Biochemist: The target is a putative acetyltransferase from Lactobacillales: MVEQERIYHELDEKDLEAVHVYHANKQGEIDAYVRVFEEGEHLVFGRVVTAQSARRQGLGGQLIREILQLCAEKWPGKEIEIESQVQVAALYEKYGFKSVGQPFIFESTPHITMIYKQ

The starting design is a 64-residue minibinder: QQQQEEEELQAALQQLAQLEAKMDEITDFGDDGDDEEVRKLLKMYLKILRKIYRNPVIIIIFNN

Predicted complex (target, then binder):
Amino acid sequence: MVEQERIYHELDEKDLEAVHVYHANKQGEIDAYVRVFEEGEHLVFGRVVTAQSARRQGLGGQLIREILQLCAEKWPGKEIEIESQVQVAALYEKYGFKSVGQPFIFESTPHITMIYKQ
Amino acid sequence: QQQQEEEELQAALQQLAQLEAKMDEITDFGDDGDDEEVRKLLKMYLKILRKIYRNPVIIIIFNN
Repeated sequence: MVEQERIYHELDEKDLEAVHVYHANKQGEIDAYVRVFEEGEHLVFGRVVTAQSARRQGLGGQLIREILQLCAEKWPGKEIEIESQVQVAALYEKYGFKSVGQPFIFESTPHITMIYKQ
Repeated sequence: QQQQEEEELQAALQQLAQLEAKMDEITDFGDDGDDEEVRKLLKMYLKILRKIYRNPVIIIIFNN
């Protein structure tokens, strides 16, 4: 009982309910990842990983557009809230996210909350 | 039988945690994600997600 509870405690509940989104390049190689999940009344996405070459080819904006489309299709009308690194906020703003509140430090890096209203 | 399944789950959870830590070290939309390292990392993460989670929702978006 206790050991099973520890095992379940190590599983991230977000990953049980999340949509795991991968991107594959023209060679079929997976070069990006993000996860999207519900948290209370809003959606969250994060754990973004992008390959350097994909990033240089504009995958950042493409991935954001794909995530926004997914959210609109799967959870119409739900707001999206993320904790963005401050250096990435301008990219998100280009696609309609708005900064909210004050920057804060998370893992030694400035972050800011951003919201997208569908 | 049950002990072997538990040991395999524990090993898979340990691998998952290691992969997640490596993923979290990469800057969101940054230039520090080496192509080969990211490719290997994400392939392993996809495999382990399917091994650990019963019915994970996985979507793959392809370049045109």

Where does it sit?

Structural biologist: Two binder helices lie against the target's sheet and the region around target Leu11. Their connecting loop reaches target Val48 and Arg55, and a terminal strand pairs with target His20 to Ala24. All structures and binding changes here are computational predictions, not observations. Residues are the binder's unless I label them as the target's.

Biochemist: What do p.Gly33Thr and p.Leu46Phe do?

Structural biologist: Gly33 shares a backbone hydrogen bond with target Gln52, and Leu46 rests against target Tyr22. The modelled interaction is essentially unchanged, so the starting design remains the current lead. Thr33 loses that bond while Phe46 adds target Ile30, perhaps an even trade.

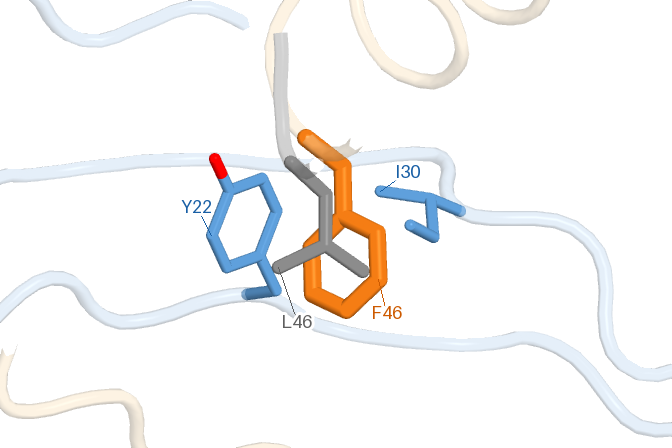
Substitution p.Leu46Phe, old side chain gray and new orange, with target Tyr22 and Ile30 in blue. Only one of the repeated predictions is pictured each time, with dashes for its possible hydrogen bonds; the text follows the consensus of the predictions, so the two can differ.

Biochemist: And p.Val38Leu with p.Tyr53Phe?

Structural biologist: Val38 nestles among target Asp31 and Val49 to Ala51; Tyr53 covers target Leu11, Asp15 and Leu16. This mutant comes out behind in the prediction. Leu38 loses target Asp31 and Phe53 loses target Leu11. The longer leucine may fit poorly.

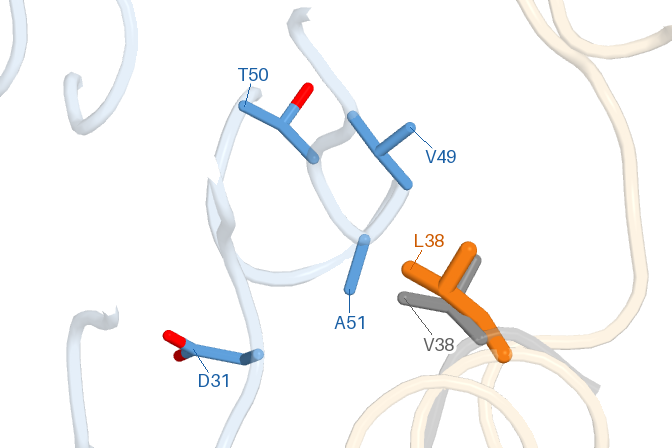
Substitution p.Val38Leu beside target Asp31, Val49, Thr50 and Ala51.

Biochemist: Suppose p.Tyr53Phe comes with p.Asp28Pro?

Structural biologist: Asp28 touches target Val48, and Tyr53 that same patch. The modelled interaction gets stronger, and both substitutions enter the current lead. Both positions keep their contacts, and Phe29 gains a backbone hydrogen bond to target Thr50. Proline may steady the loop, though its contribution is not isolated.

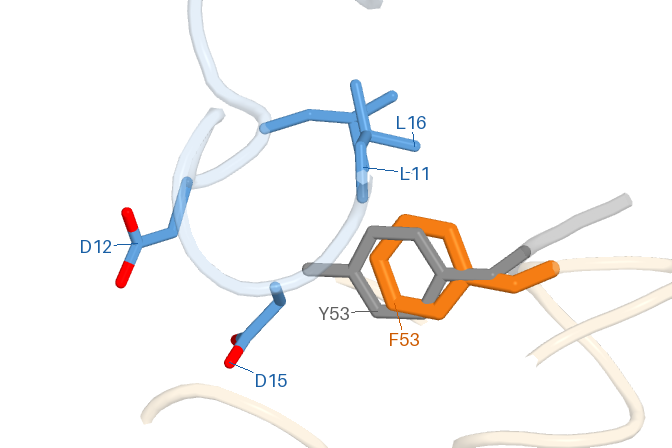
Substitution p.Tyr53Phe with target Leu11, Asp12, Asp15 and Leu16.

Biochemist: What about p.Ile59Ser and p.Ile60Trp?

Structural biologist: Ile59 contacts target Val19 and Leu70 and pairs backbones with target His20 and Tyr22; Ile60 only grazes the target. The prediction is about level, so neither is kept. Trp60 takes over the pairing and reaches target Leu70, while Ser59 meets target Tyr22. The strand apparently compensates by sliding one residue.

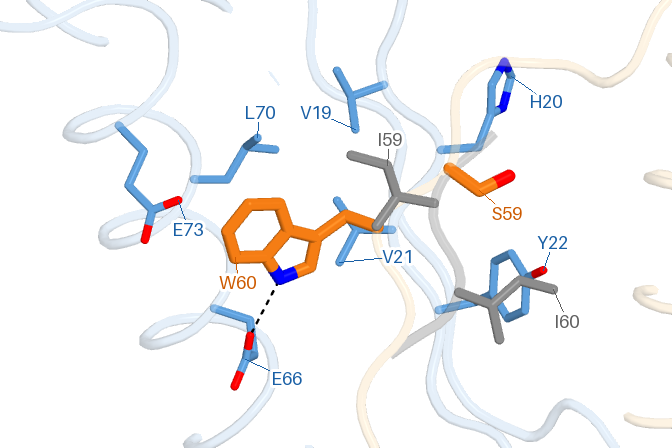
Substitutions p.Ile60Trp and p.Ile59Ser near target His20, Tyr22 and Leu70, with the old binder overlaid on the new pose.

Biochemist: How do p.Pro28Met and p.Asn64Thr fare?

Structural biologist: Pro28 sits against target Val48; Asn64 has no consistent partner. The modelled interaction gets much weaker. Met28 retains target Val48, but Phe29 loses target Val48 and Thr50, and Thr64 merely brushes target Lys26. Removing proline plausibly unsettles its aromatic neighbor.

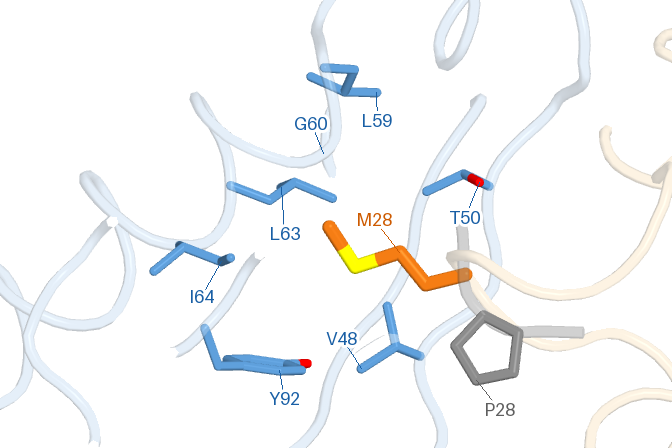
Substitution p.Pro28Met among target Val48, Thr50, Ile64 and Tyr92.

Biochemist: And p.Asp24Leu with p.Ile26Phe?

Structural biologist: Asp24 forms a salt bridge with target Arg47, and Ile26 leans on target Val49. The pair comes out behind in the prediction. Leu24 finds no stable contact and Phe26 hardly reaches target Val49, suggesting costs in both charge pairing and fit.

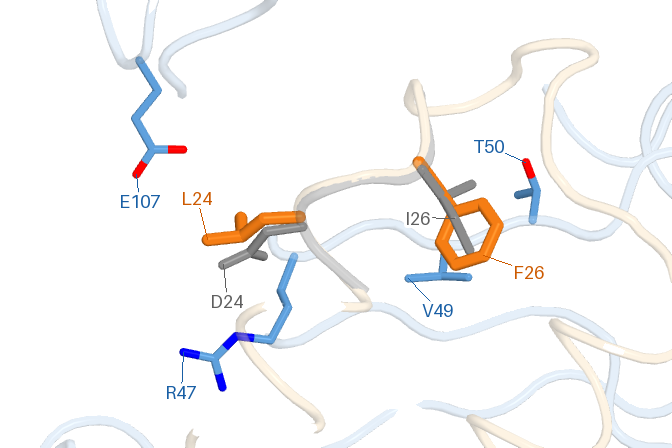
Substitutions p.Ile26Phe and p.Asp24Leu near target Arg47 and Val49.

Biochemist: What happens with p.Thr27His and p.Ile59Thr?

Structural biologist: Thr27 skims target Thr50, Gln85 and Gln87; Ile59 provides strand pairing and hydrophobic packing. The prediction puts this mutant far behind. His27 stays peripheral, Thr59 touches only target Tyr22, and Ile61 loses target Val21. Strand pairing probably suffers, without the compensation that Trp60 seems to give Ser59.

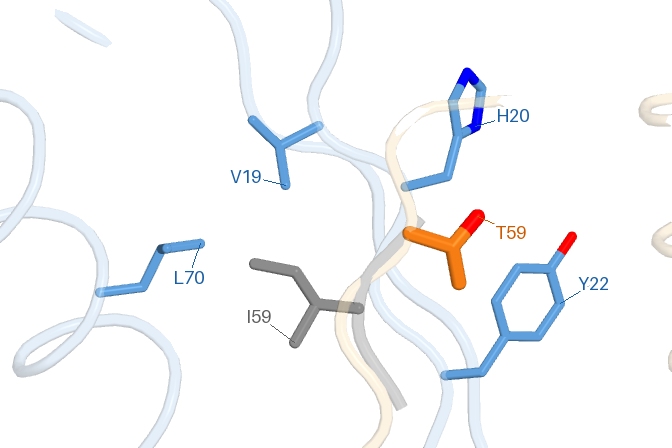
Substitution p.Ile59Thr with target Val19, His20, Tyr22 and Leu70.

Biochemist: What of p.Leu49Trp and p.Ile59Phe?

Structural biologist: Leu49 lies against target His20, and Ile59 against target Val19 and Leu70. Here the modelled interaction gets far weaker. The binder cannot be placed reliably, so crowding by the larger rings is only a guess.

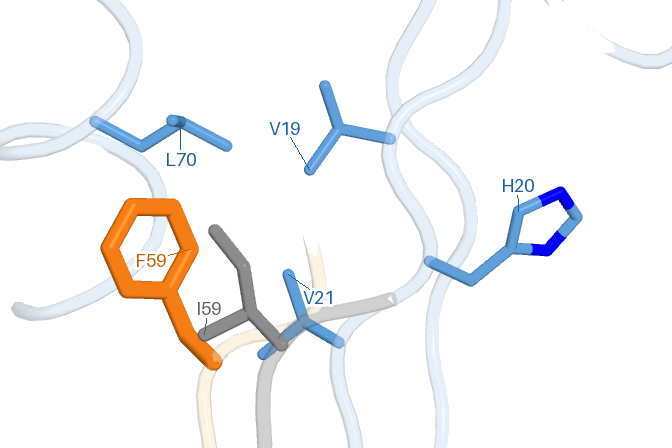
Substitution p.Ile59Phe with target Val19, His20, Val21 and Leu70.

Biochemist: And p.Met23Phe plus p.Gly33Ala?

Structural biologist: Met23 spans target Tyr33, Arg47 and Val49; Gly33 bonds to target Gln52. This one comes out behind in the prediction. Ala33 keeps its bond, but Phe23 loses target Tyr33, and the salt bridges from Asp24 to target Arg47 and from binder Asp31 to target Arg55 disappear. Flexible methionine may follow this surface better.

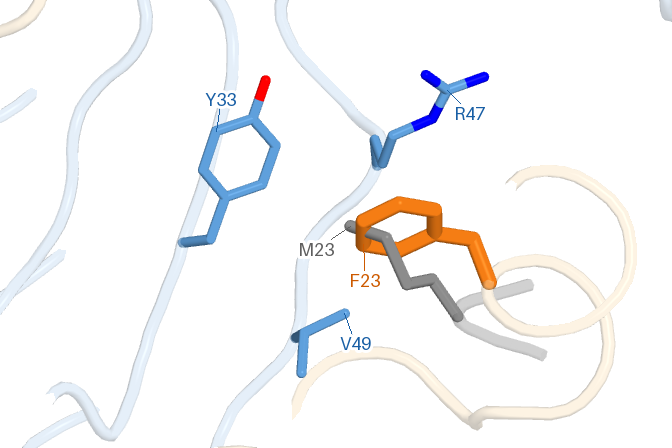
Substitution p.Met23Phe beside target Tyr33, Arg47 and Val49.

Biochemist: How about p.Leu13Tyr and p.Tyr45Ala?

Structural biologist: Leu13 meets target Leu11, and Tyr45 meets target Tyr33. The modelled interaction holds about steady, and the current lead stays. Tyr13 preserves its contact, whereas Ala45 only brushes target Tyr22. The ring at 45 therefore seems dispensable.

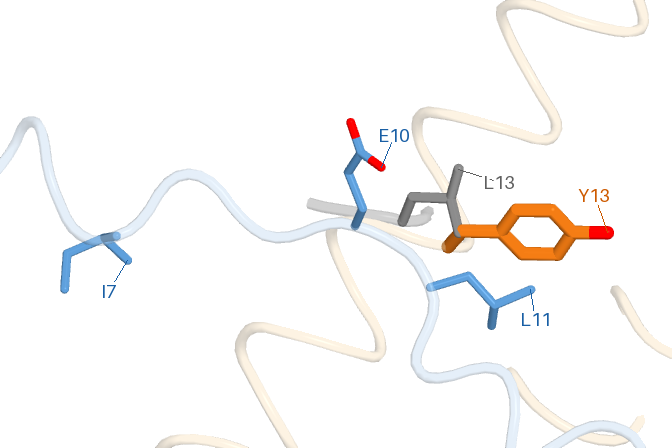
Substitution p.Leu13Tyr near target Ile7, Glu10 and Leu11.

Biochemist: And p.Leu13His with p.Gly30Gln?

Structural biologist: Leu13 again contacts target Leu11, while Gly30 lightly touches target Thr50, Gln52 and Arg55. The modelled interaction gets weaker. His13 lets go of its partner and Gln30 makes only glancing contacts. Lost hydrophobic packing or lost glycine flexibility could be responsible.

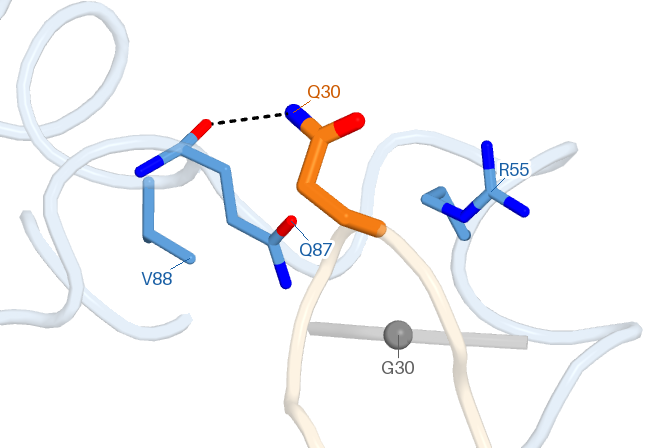
Substitution p.Gly30Gln near target Arg55, Gln87 and Val88.

Biochemist: What do p.Phe29Tyr and p.Arg39Trp do?

Structural biologist: Phe29 occupies a pocket including target Val48, Ile64, Val88, Leu91 and Tyr92; Arg39 forms a salt bridge with target Glu29. The mutant comes out far behind in the prediction, with no trustworthy placement. Burying a hydroxyl or removing the charge might explain it, but I cannot separate them.

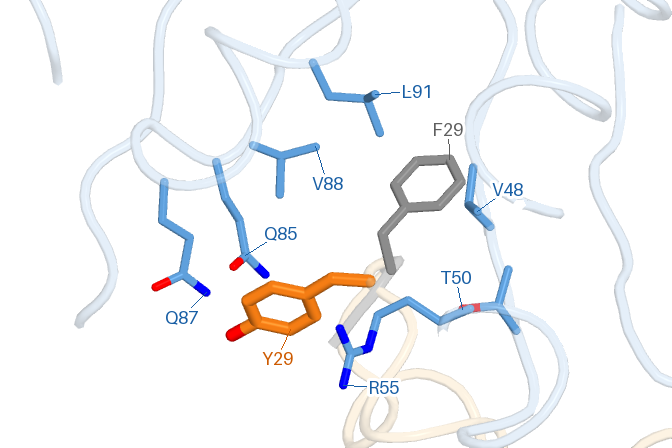
Substitution p.Phe29Tyr, overlaid on the earlier design's pose, near target Val48, Thr50, Val88 and Leu91.

Biochemist: What about p.Gln14Arg and p.Tyr45His?

Structural biologist: Gln14 has no regular partner, and Tyr45 rests on target Tyr33. The modelled interaction gets stronger, so both join the current lead. Arg14 reaches target Glu10, while His45 keeps target Tyr33 and hydrogen-bonds to target Tyr22. Complementary charge, the new bond, or both may help.

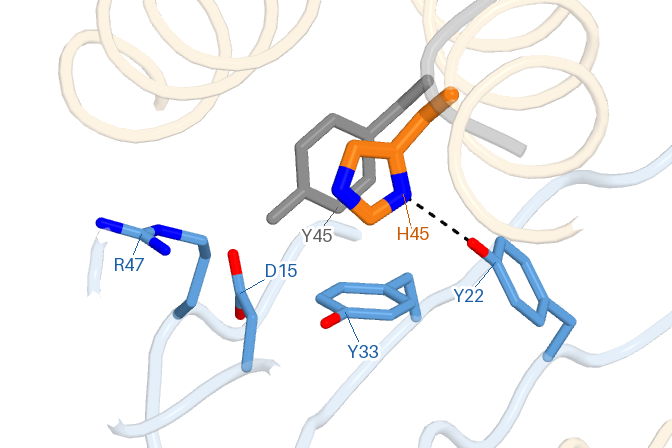
Substitution p.Tyr45His among target Asp15, Tyr22, Tyr33 and Arg47.

Biochemist: And p.Phe53His with p.Ile60Thr?

Structural biologist: Phe53 covers target Leu11, Asp15 and Leu16. The current lead's strand sits one residue along, so Ile60 now pairs with target His20 and Tyr22. The prediction places this mutant behind. His53 hydrogen-bonds to target Leu16 but loses the other two, and Thr60 loses the pairing. Both sites seem to prefer hydrophobic residues.

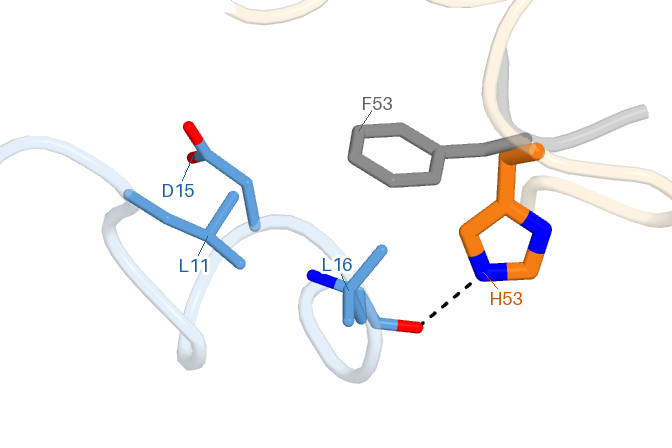
Substitution p.Phe53His beside target Leu11, Asp15 and Leu16.

Biochemist: How do p.Phe29Ile and p.Ile59Leu compare?

Structural biologist: Phe29 fills its pocket, and Ile59 now touches target Tyr22. The modelled interaction gets weaker. Leu59 picks up strand pairing, but Ile29 reaches only target Gln87 and Val88. The vacated pocket is the likelier cause.

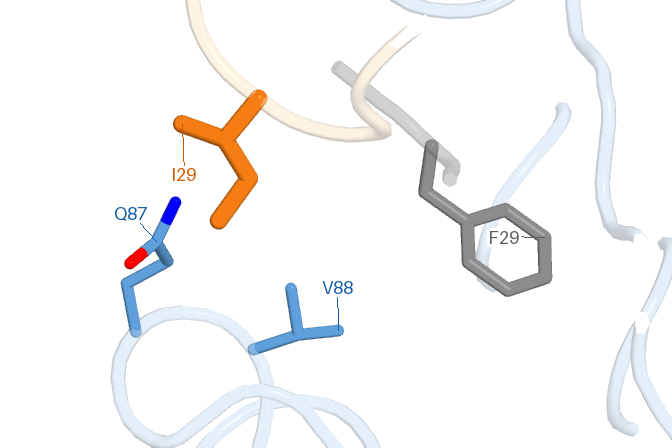
Substitution p.Phe29Ile near target Gln87 and Val88, with the old binder overlaid on the new pose.

Biochemist: And p.Leu49Phe with p.Phe62Trp?

Structural biologist: Leu49 contacts target His20. Phe62 lies along target Val21 to His23, Leu63 and Glu66, pairing with target Tyr22 and Ala24. The prediction is roughly a tie, and neither is kept. Phe49 adds target Asp15, while Trp62 touches only target Ala24. The contacts do not explain why that loss costs so little.

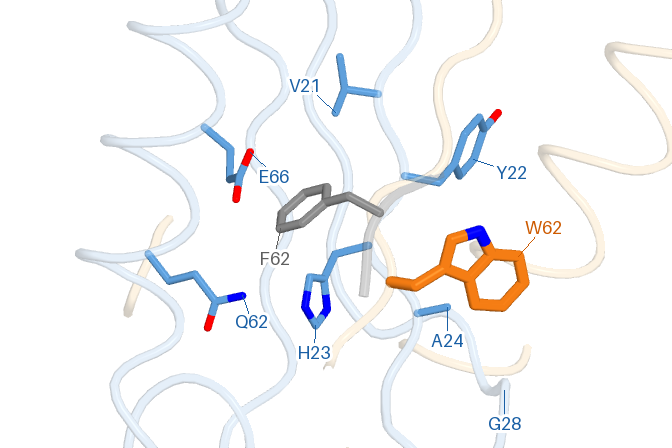
Substitution p.Phe62Trp with target Val21 to Ala24 and Glu66.

Biochemist: What happens with p.Glu6Arg and p.Pro28Thr?

Structural biologist: Glu6 makes no lasting contact; Pro28 touches target Val48. This mutant comes out behind in the prediction. Arg6 remains unengaged, Thr28 moves to target Glu107, and Phe29 loses target Val48, Thr50 and Ile64. Again, proline appears to position the loop.

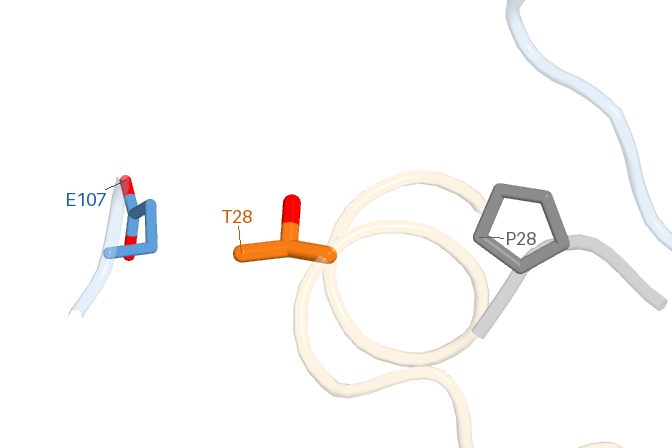
Substitution p.Pro28Thr near target Glu107, with the old binder overlaid on the new pose.

Biochemist: Which design is best overall?

Structural biologist: The one carrying p.Gln14Arg, p.Asp28Pro, p.Tyr45His and p.Tyr53Phe. It comes out ahead of the start in the prediction, with a confidently modelled interface: QQQQEEEELQAALRQLAQLEAKMDEITPFGDDGDDEEVRKLLKMHLKILRKIFRNPVIIIIFNN

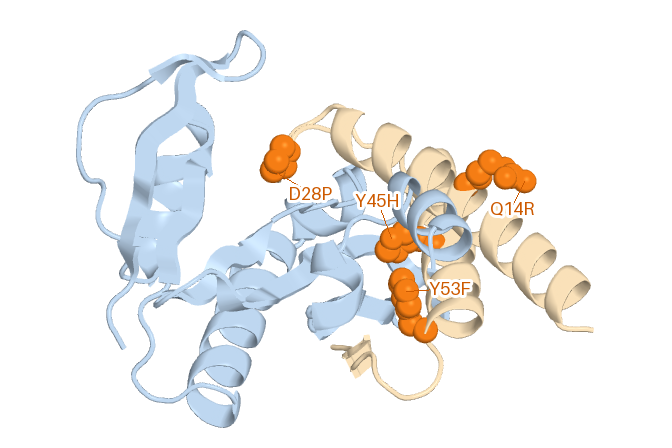
The final complex, target pale blue and binder pale orange, with side chains that differ from the start as orange spheres.

Biochemist: So what does this target want?

Structural biologist: The predictions favor phenylalanine at 29 in the hydrophobic pocket, preceded by proline, and a hydrophobic strand around 58 to 62 pairing with target His20 to Ala24, in a register that can shift. They also favor flexible Met23, compact Val38, nonpolar Phe53, hydrogen-bonding His45, and complementary charges at Arg14, Asp24 and Arg39. Leu42 contacts the sheet broadly but is untested.

They argue against tyrosine or isoleucine at 29, histidine at 13 or 53, uncompensated small polar residues in the strand, and combining Trp49 with Phe59. Because the substitutions come in pairs, each single-position preference remains an inference.